Scientist: The target is the WG repeat-containing protein from Campylobacter coli.

Target sequence: EFAIEPKFDYVWSFGEGLAAVELNGKYGFIDKNGEFAIEPKFDYVWSFGEGLAAVELNGKWGFIDKNGEFAIEPKFDYVWSFWERLAGVKLNGKWGFIDKSGKIVIESKFDSGGHFSEGLAGVKLNGKWGFIDKNGEFAIKPNFDDAWYFREGLAKVGLNGKYGLIDKSGKIVIEPIFDDIDY

Starting minibinder: MKKAFDLGPLKNNRRYEVRFEDDGKAYLYEKKDGKLTKVLDPIDDVSEVPEDIQDYFKFAVFAYEFLAAQ

Here is the predicted structure of the unmutated complex.
Amino acid sequence: EFAIEPKFDYVWSFGEGLAAVELNGKYGFIDKNGEFAIEPKFDYVWSFGEGLAAVELNGKWGFIDKNGEFAIEPKFDYVWSFWERLAGVKLNGKWGFIDKSGKIVIESKFDSGGHFSEGLAGVKLNGKWGFIDKNGEFAIKPNFDDAWYFREGLAKVGLNGKYGLIDKSGKIVIEPIFDDIDY
Amino acid sequence: MKKAFDLGPLKNNRRYEVRFEDDGKAYLYEKKDGKLTKVLDPIDDVSEVPEDIQDYFKFAVFAYEFLAAQ
Repeated sequence: EFAIEPKFDYVWSFGEGLAAVELNGKYGFIDKNGEFAIEPKFDYVWSFGEGLAAVELNGKWGFIDKNGEFAIEPKFDYVWSFWERLAGVKLNGKWGFIDKSGKIVIESKFDSGGHFSEGLAGVKLNGKWGFIDKNGEFAIKPNFDDAWYFREGLAKVGLNGKYGLIDKSGKIVIEPIFDDIDY
Repeated sequence: MKKAFDLGPLKNNRRYEVRFEDDGKAYLYEKKDGKLTKVLDPIDDVSEVPEDIQDYFKFAVFAYEFLAAQ
């Protein structure tokens, strides 16, 4: 409750009926009527996705439900949002993936990890990018200097400073000979 | 659409946020002592982003584009 009727420092777009807002350096969420659904108390938040929102509290990341209750207690160094039922989490300097119950599905072992899109996630292992499936098995073995997410069956990949496109089997669709490419 | 993405804590407590504003452009901000300061012109290319946050920036682009397509 505010001592006055303050304006928000920033208001994000709505996701799943709630919008993240910042007030006095803390984050919470408002409903479509502009009322706090979750009072500002977090150091950072992501938008709600798949029923959960990533939140930072006291330097650690966890997830809350739409009532503001922790579904996953703050314990990770960093997290991505849930995409395709899994979320990338950073623990002890390495990336792995959890499910919505907080169970580790893919052990933390990657130098970097993205998010699942079209059933595959780009991950970096020993300095090279490849793609894993939801069981953590490489569908495309680490071989690229850079990788983006899959969309419409294609992903942009970098090799020797050039970019091309691959399909979900790892077949080169456009050879990596361009300085950049939109897909 | 307005979206902001924290690019996570970095070495030496450096903290950055990417904001996608209503003009559709991404702006890089540094967070220091609870204050955000714009530190780059609108981002046209990932190479303009400091190297140690480029992977985080790619995730922010994905999240933004996915939400914009809803």

Colleague: Every structure and binding outcome here is a computed prediction, with nothing measured experimentally.

Scientist: A63 in the binder's helix only grazes target W83. Does predicted binding survive A63K intact?

Colleague: No, it weakens. The model cannot place this variant confidently. A long, charged side chain may fit poorly where alanine sat.

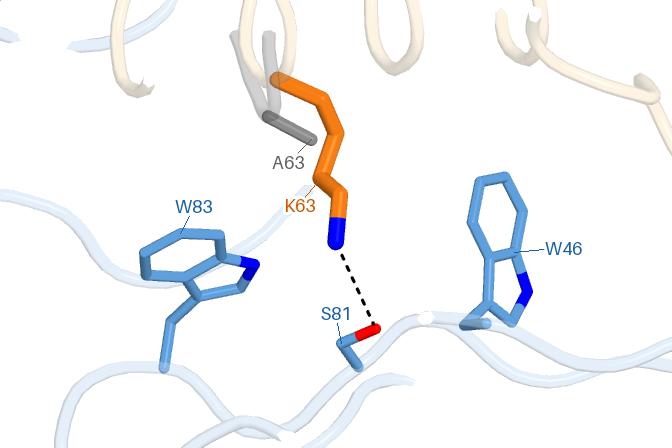
A63K near target W46, S81 and W83, with the old side chain gray, the new one orange and target residues blue. Here and below, any dashes link polar atoms that lie close in one sampled model; the description keeps to bonds found in a majority of the models.

Scientist: Say we introduce K31F in the binder's third strand, where lysine brushes target Y27, D43 and Y44. Gain, loss or no real change?

Colleague: A predicted loss, again without a reliable pose. The lysine's faint contacts don't explain it.

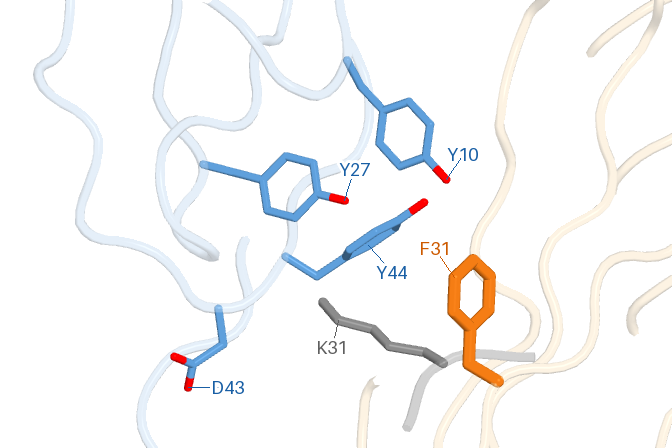
K31F with target Y10, Y27, D43 and Y44.

Scientist: Binder K58, in the helix, forms a salt bridge with target D146, hydrogen-bonds to the A147 backbone and rests against W148. After K58Y, does predicted binding go down?

Colleague: Yes, and the docking becomes uncertain. Tyrosine lacks the positive charge that probably anchors this spot.

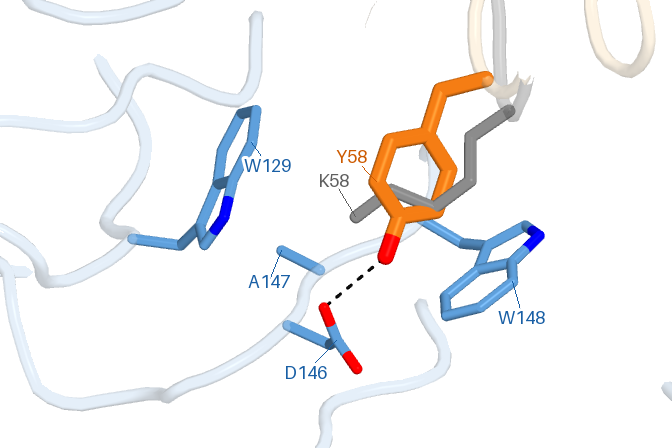
K58Y with target W129, D146, A147 and W148.

Scientist: Does F62T improve binding? That helix phenylalanine lies against target W83, H115 and Y149.

Colleague: No, predicted binding stays about the same. Threonine reaches those residues too, so the ring seems dispensable. The starting design remains the incumbent.

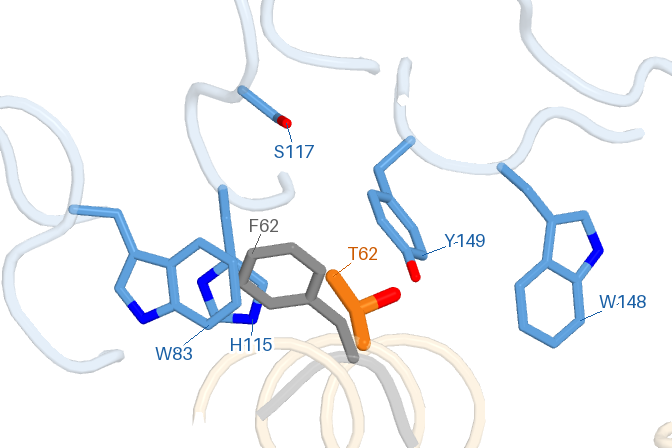
F62T with target W83, H115, S117, W148 and Y149.

Scientist: E17, in the binder's second strand, hardly reaches target Y27 and Y44. Is the E17V variant a stronger binder?

Colleague: No, it is expected to bind about as well, and isn't kept. Valine makes no lasting contact, but there was apparently little to lose.

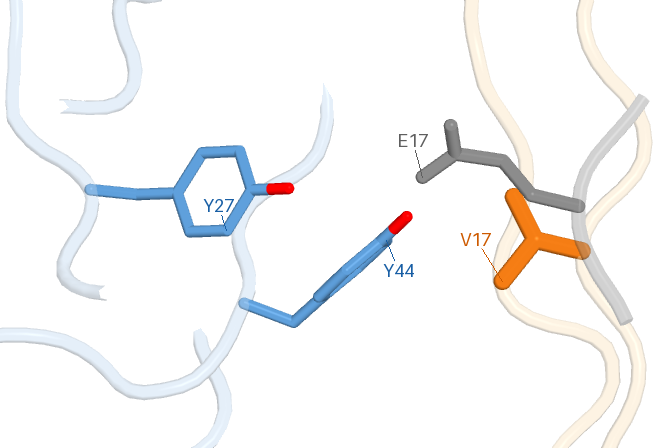
E17V with target Y27 and Y44.

Scientist: Binder A4, in the first strand, touches target W12 and hydrogen-bonds to it through the backbone. Binder R15, in the second, pairs with target E56. Would A4M+R15K help or hurt?

Colleague: Hurt, by prediction, and no trustworthy pose emerges. Methionine might crowd W12 or lysine might miss E56, but this variant can't separate them.

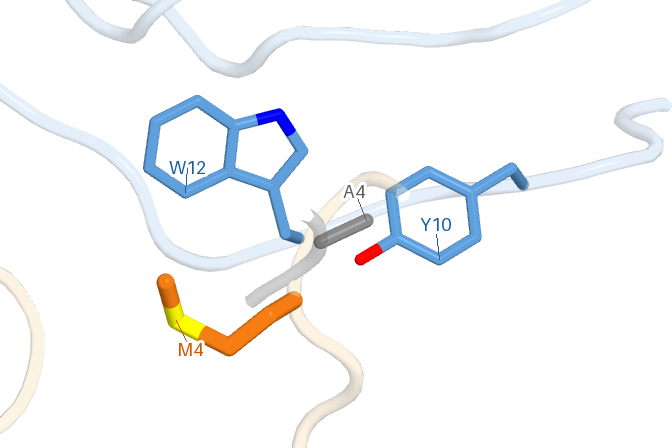
A4M, from the A4M+R15K variant, with target Y10 and W12.

Scientist: Back to binder K58 and its contacts with target D146, A147 and W148. Does binding survive K58L?

Colleague: No, it is predicted to weaken, with no dependable placement. Both aromatic and aliphatic replacements fare worse, suggesting that hydrophobic contact cannot stand in for lysine's charge and hydrogen bonding.

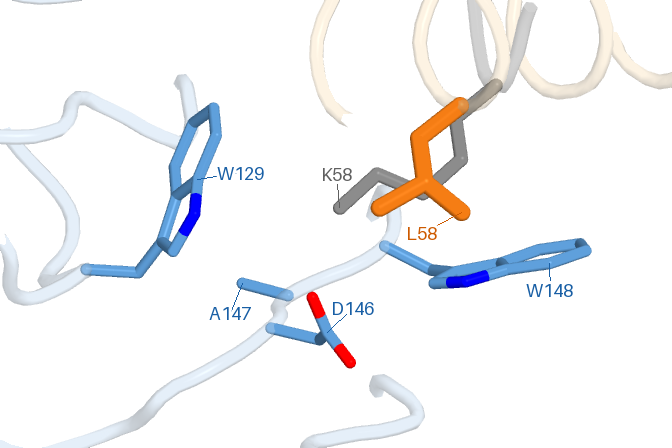
K58L with target W129, D146, A147 and W148.

Scientist: Suppose we make F66R, late in the helix, where phenylalanine leans on target W83. Gain, loss or no real change?

Colleague: A predicted gain, making this the incumbent. Arginine keeps the W83 contact and adds a hydrogen bond to target S117, while binder L67 also meets W83. Arginine probably suits this spot because it can both lie against a ring and donate hydrogen bonds.

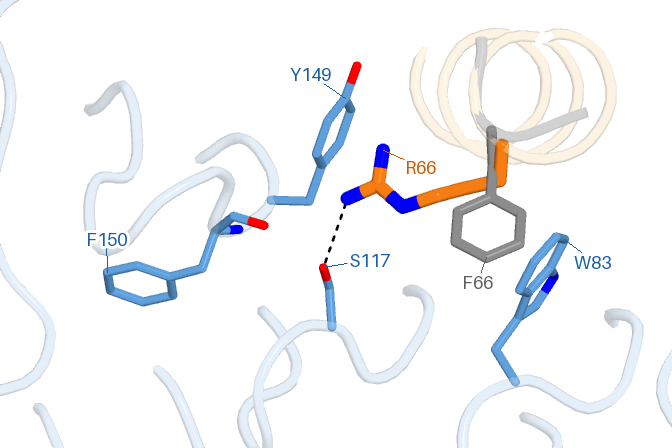
F66R with target W83, S117, Y149 and F150.

Scientist: The incumbent's helix residue D55 forms a salt bridge with target K124, touches W129 and sits near the like-charged D146. Does D55E lower binding?

Colleague: Yes, predicted binding drops. Glutamate keeps W129 and hydrogen-bonds to target S112, but the salt bridge disappears. The shorter acid seems better placed for K124.

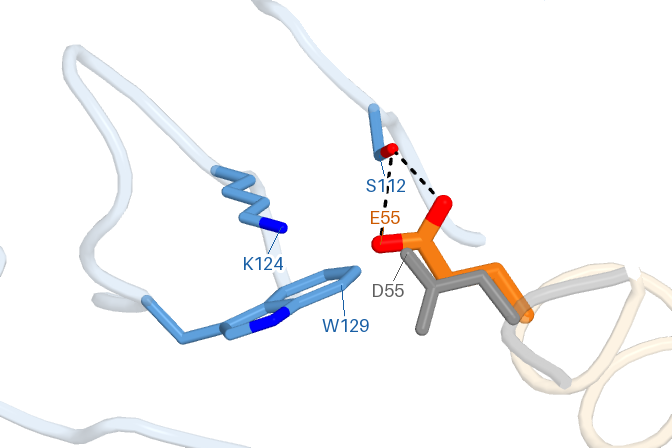
D55E with target S112, K124 and W129.

Scientist: Does R15K alone, at the binder's salt bridge to target E56, improve binding?

Colleague: No, it is modelled to bind worse. Lysine holds no steady contact, and the binder's first residues lose contacts with target S13. Arginine's reach and forked tip likely matter beyond its charge.

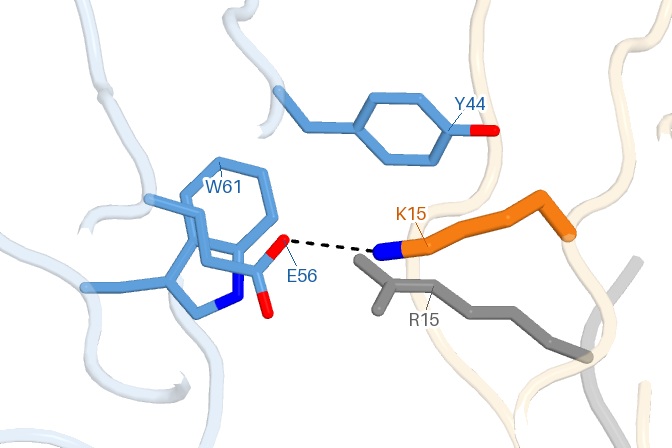
R15K with target Y44, E56 and W61.

Scientist: In the helix, Y56 touches target Y78, W80 and W95 and hydrogen-bonds to K90, while F62 touches target W83, H115, S117 and Y149. Is Y56A+F62E a stronger binder?

Colleague: Yes, stronger in the predictions, and it becomes the incumbent, retaining F66R. Binder A56 still touches W80. Binder E62 lies against target W148 and Y149 and hydrogen-bonds to the Y149 backbone, while binder R66 trades its S117 hydrogen bond for one to the target F116 backbone. Smaller side chains may let the helix settle differently, but neither mutation can take the credit alone.

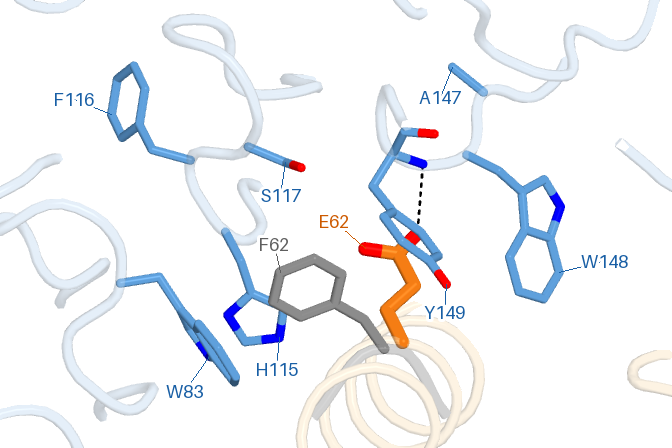
F62E, from the Y56A+F62E variant, with target W83, H115, F116, S117, W148 and Y149.

Scientist: K3, in the binder's first strand, hydrogen-bonds to target S47 and the S13 backbone. Would K3E help or hurt?

Colleague: Help, the model says, so it joins the incumbent. Glutamate keeps the S47 hydrogen bond and rests on target W12. Binder A4 and D6 gain backbone hydrogen bonds to target W12 and Y44, respectively, so the strand may be seated better.

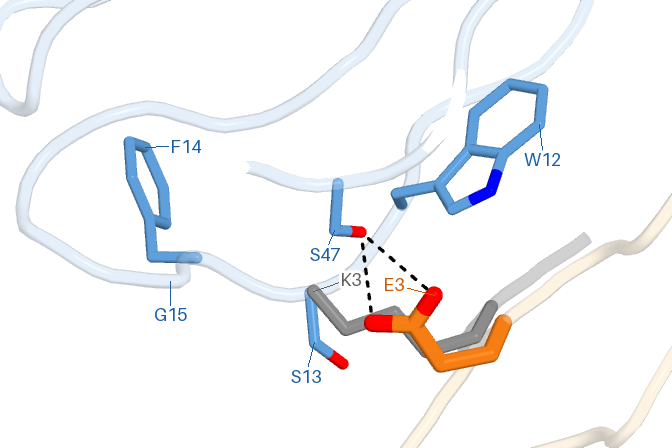
K3E with target W12, S13, F14, G15 and S47.

Scientist: Along that strand, F5 sits against target W46. Does binding survive F5V intact?

Colleague: No, the prediction weakens. Valine has no steady target contact, and binder D6 loses its backbone hydrogen bond to target Y44. Valine is probably too short to reach the tryptophan.

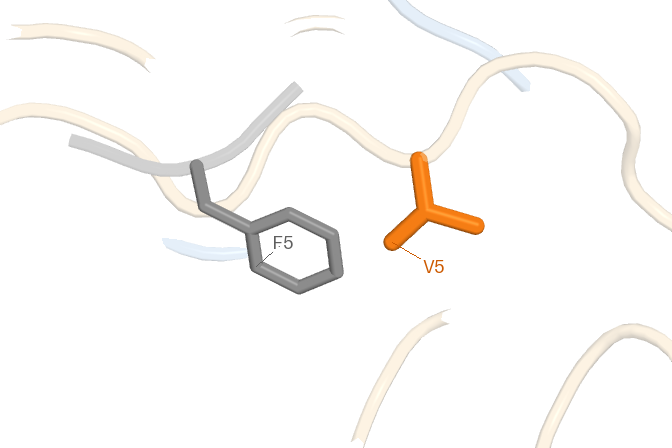
F5V, with the old binder laid onto the new pose and no target residue close enough to draw.

Scientist: Say we make F5M+E62R, where binder F5 touches target W46 and binder E62 now touches H115 and Y149. Gain, loss or no real change?

Colleague: A large predicted loss. Methionine still reaches W46, and arginine keeps H115 and Y149 while adding target W83 and a hydrogen bond to S117. However, binder D55 loses its contact with target S112, and binder K58 with W129. Losing the ring or placing another positive charge near binder K58 and R66 could be responsible, but neither is isolated.

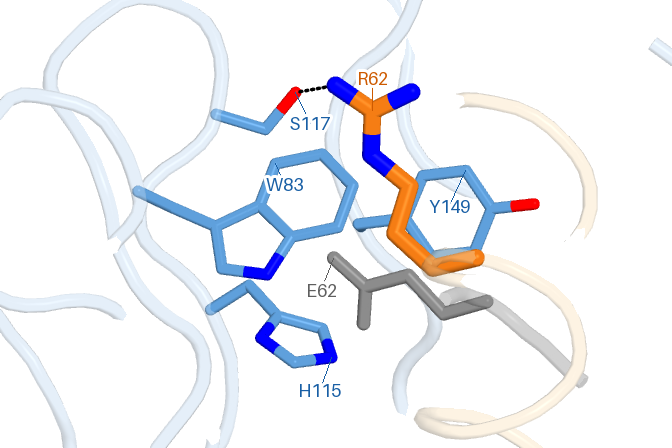
E62R, from the F5M+E62R variant, with target W83, H115, S117 and Y149.

Scientist: Helix residue F59 nestles among target W80, G113, G114, H115 and W129, with a backbone hydrogen bond to H115. After F59H, does binding go down?

Colleague: Yes, computed binding falls. Histidine hydrogen-bonds to W80 and the G113 backbone but loses H115 and W129. This pocket, lined by glycines and rings, seems to prefer a larger, nonpolar side chain.

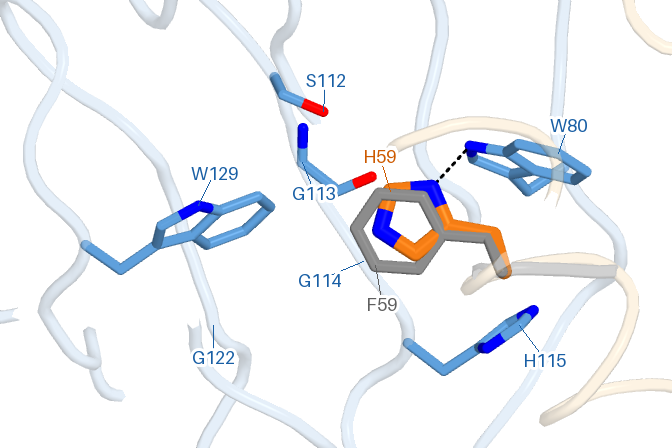
F59H with target W80, S112, G113, G114, H115 and W129.

Scientist: Does L7F improve binding? That leucine in the binder's first strand only skims target Y78.

Colleague: Yes, predicted binding goes up, giving a new incumbent. Phenylalanine itself just grazes Y78 and W80, but binder F5 and A60 now press against target W80. The benefit may be indirect, through repositioned neighbors.

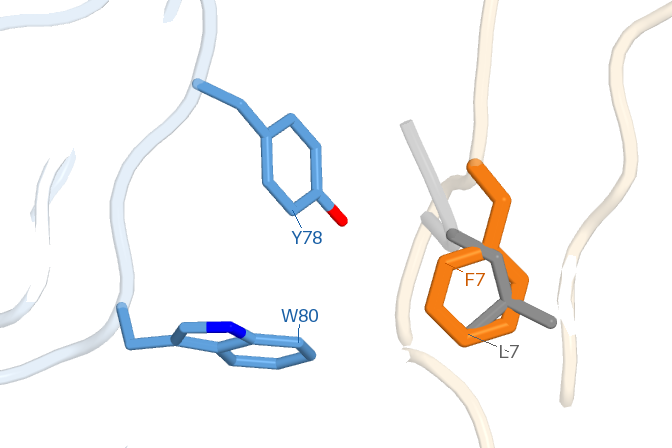
L7F with target Y78 and W80.

Scientist: Which design comes out best overall?

Colleague: The one carrying K3E+L7F+Y56A+F62E+F66R. It is predicted to bind far better than the start, with a confidently modelled interface.

Final sequence: MKEAFDFGPLKNNRRYEVRFEDDGKAYLYEKKDGKLTKVLDPIDDVSEVPEDIQDAFKFAVEAYERLAAQ

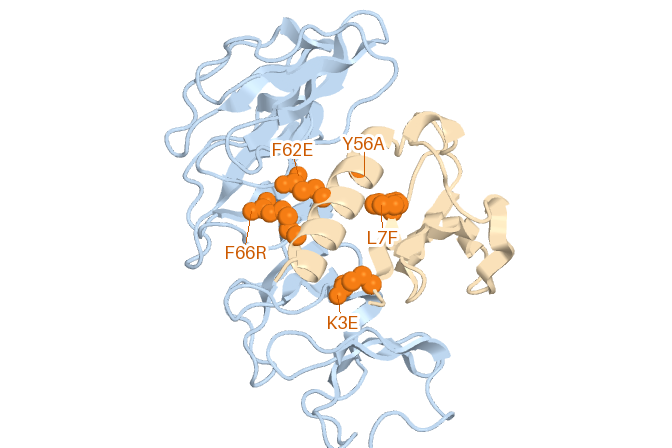
The final complex, with the target pale blue, the binder pale orange and side chains that differ from the start as orange spheres.

Scientist: So what does this target want from a binder?

Colleague: The predictions favor covering its exposed aromatic rings while making well-placed polar contacts. On the binder's strands, they favor glutamate at 3 for target S47, phenylalanine at 5 for W46 and W80, phenylalanine at 7, and arginine at 15 for E56.

On the helix, they favor aspartate at 55 for target K124, lysine at 58 for D146, phenylalanine at 59 in the pocket beside W80, and arginine at 66 against W83. Binder positions 56 and 62 need no ring, and alanine and glutamate there are favored as a pair.

They disfavor uncharged replacements at binder position 58, valine at 5, histidine at 59, phenylalanine at 31, lysine at 63 and especially the combination F5M+E62R. Even the charge-preserving R15K and D55E lower predicted binding, so the salt bridges appear to need matching shape as well as charge.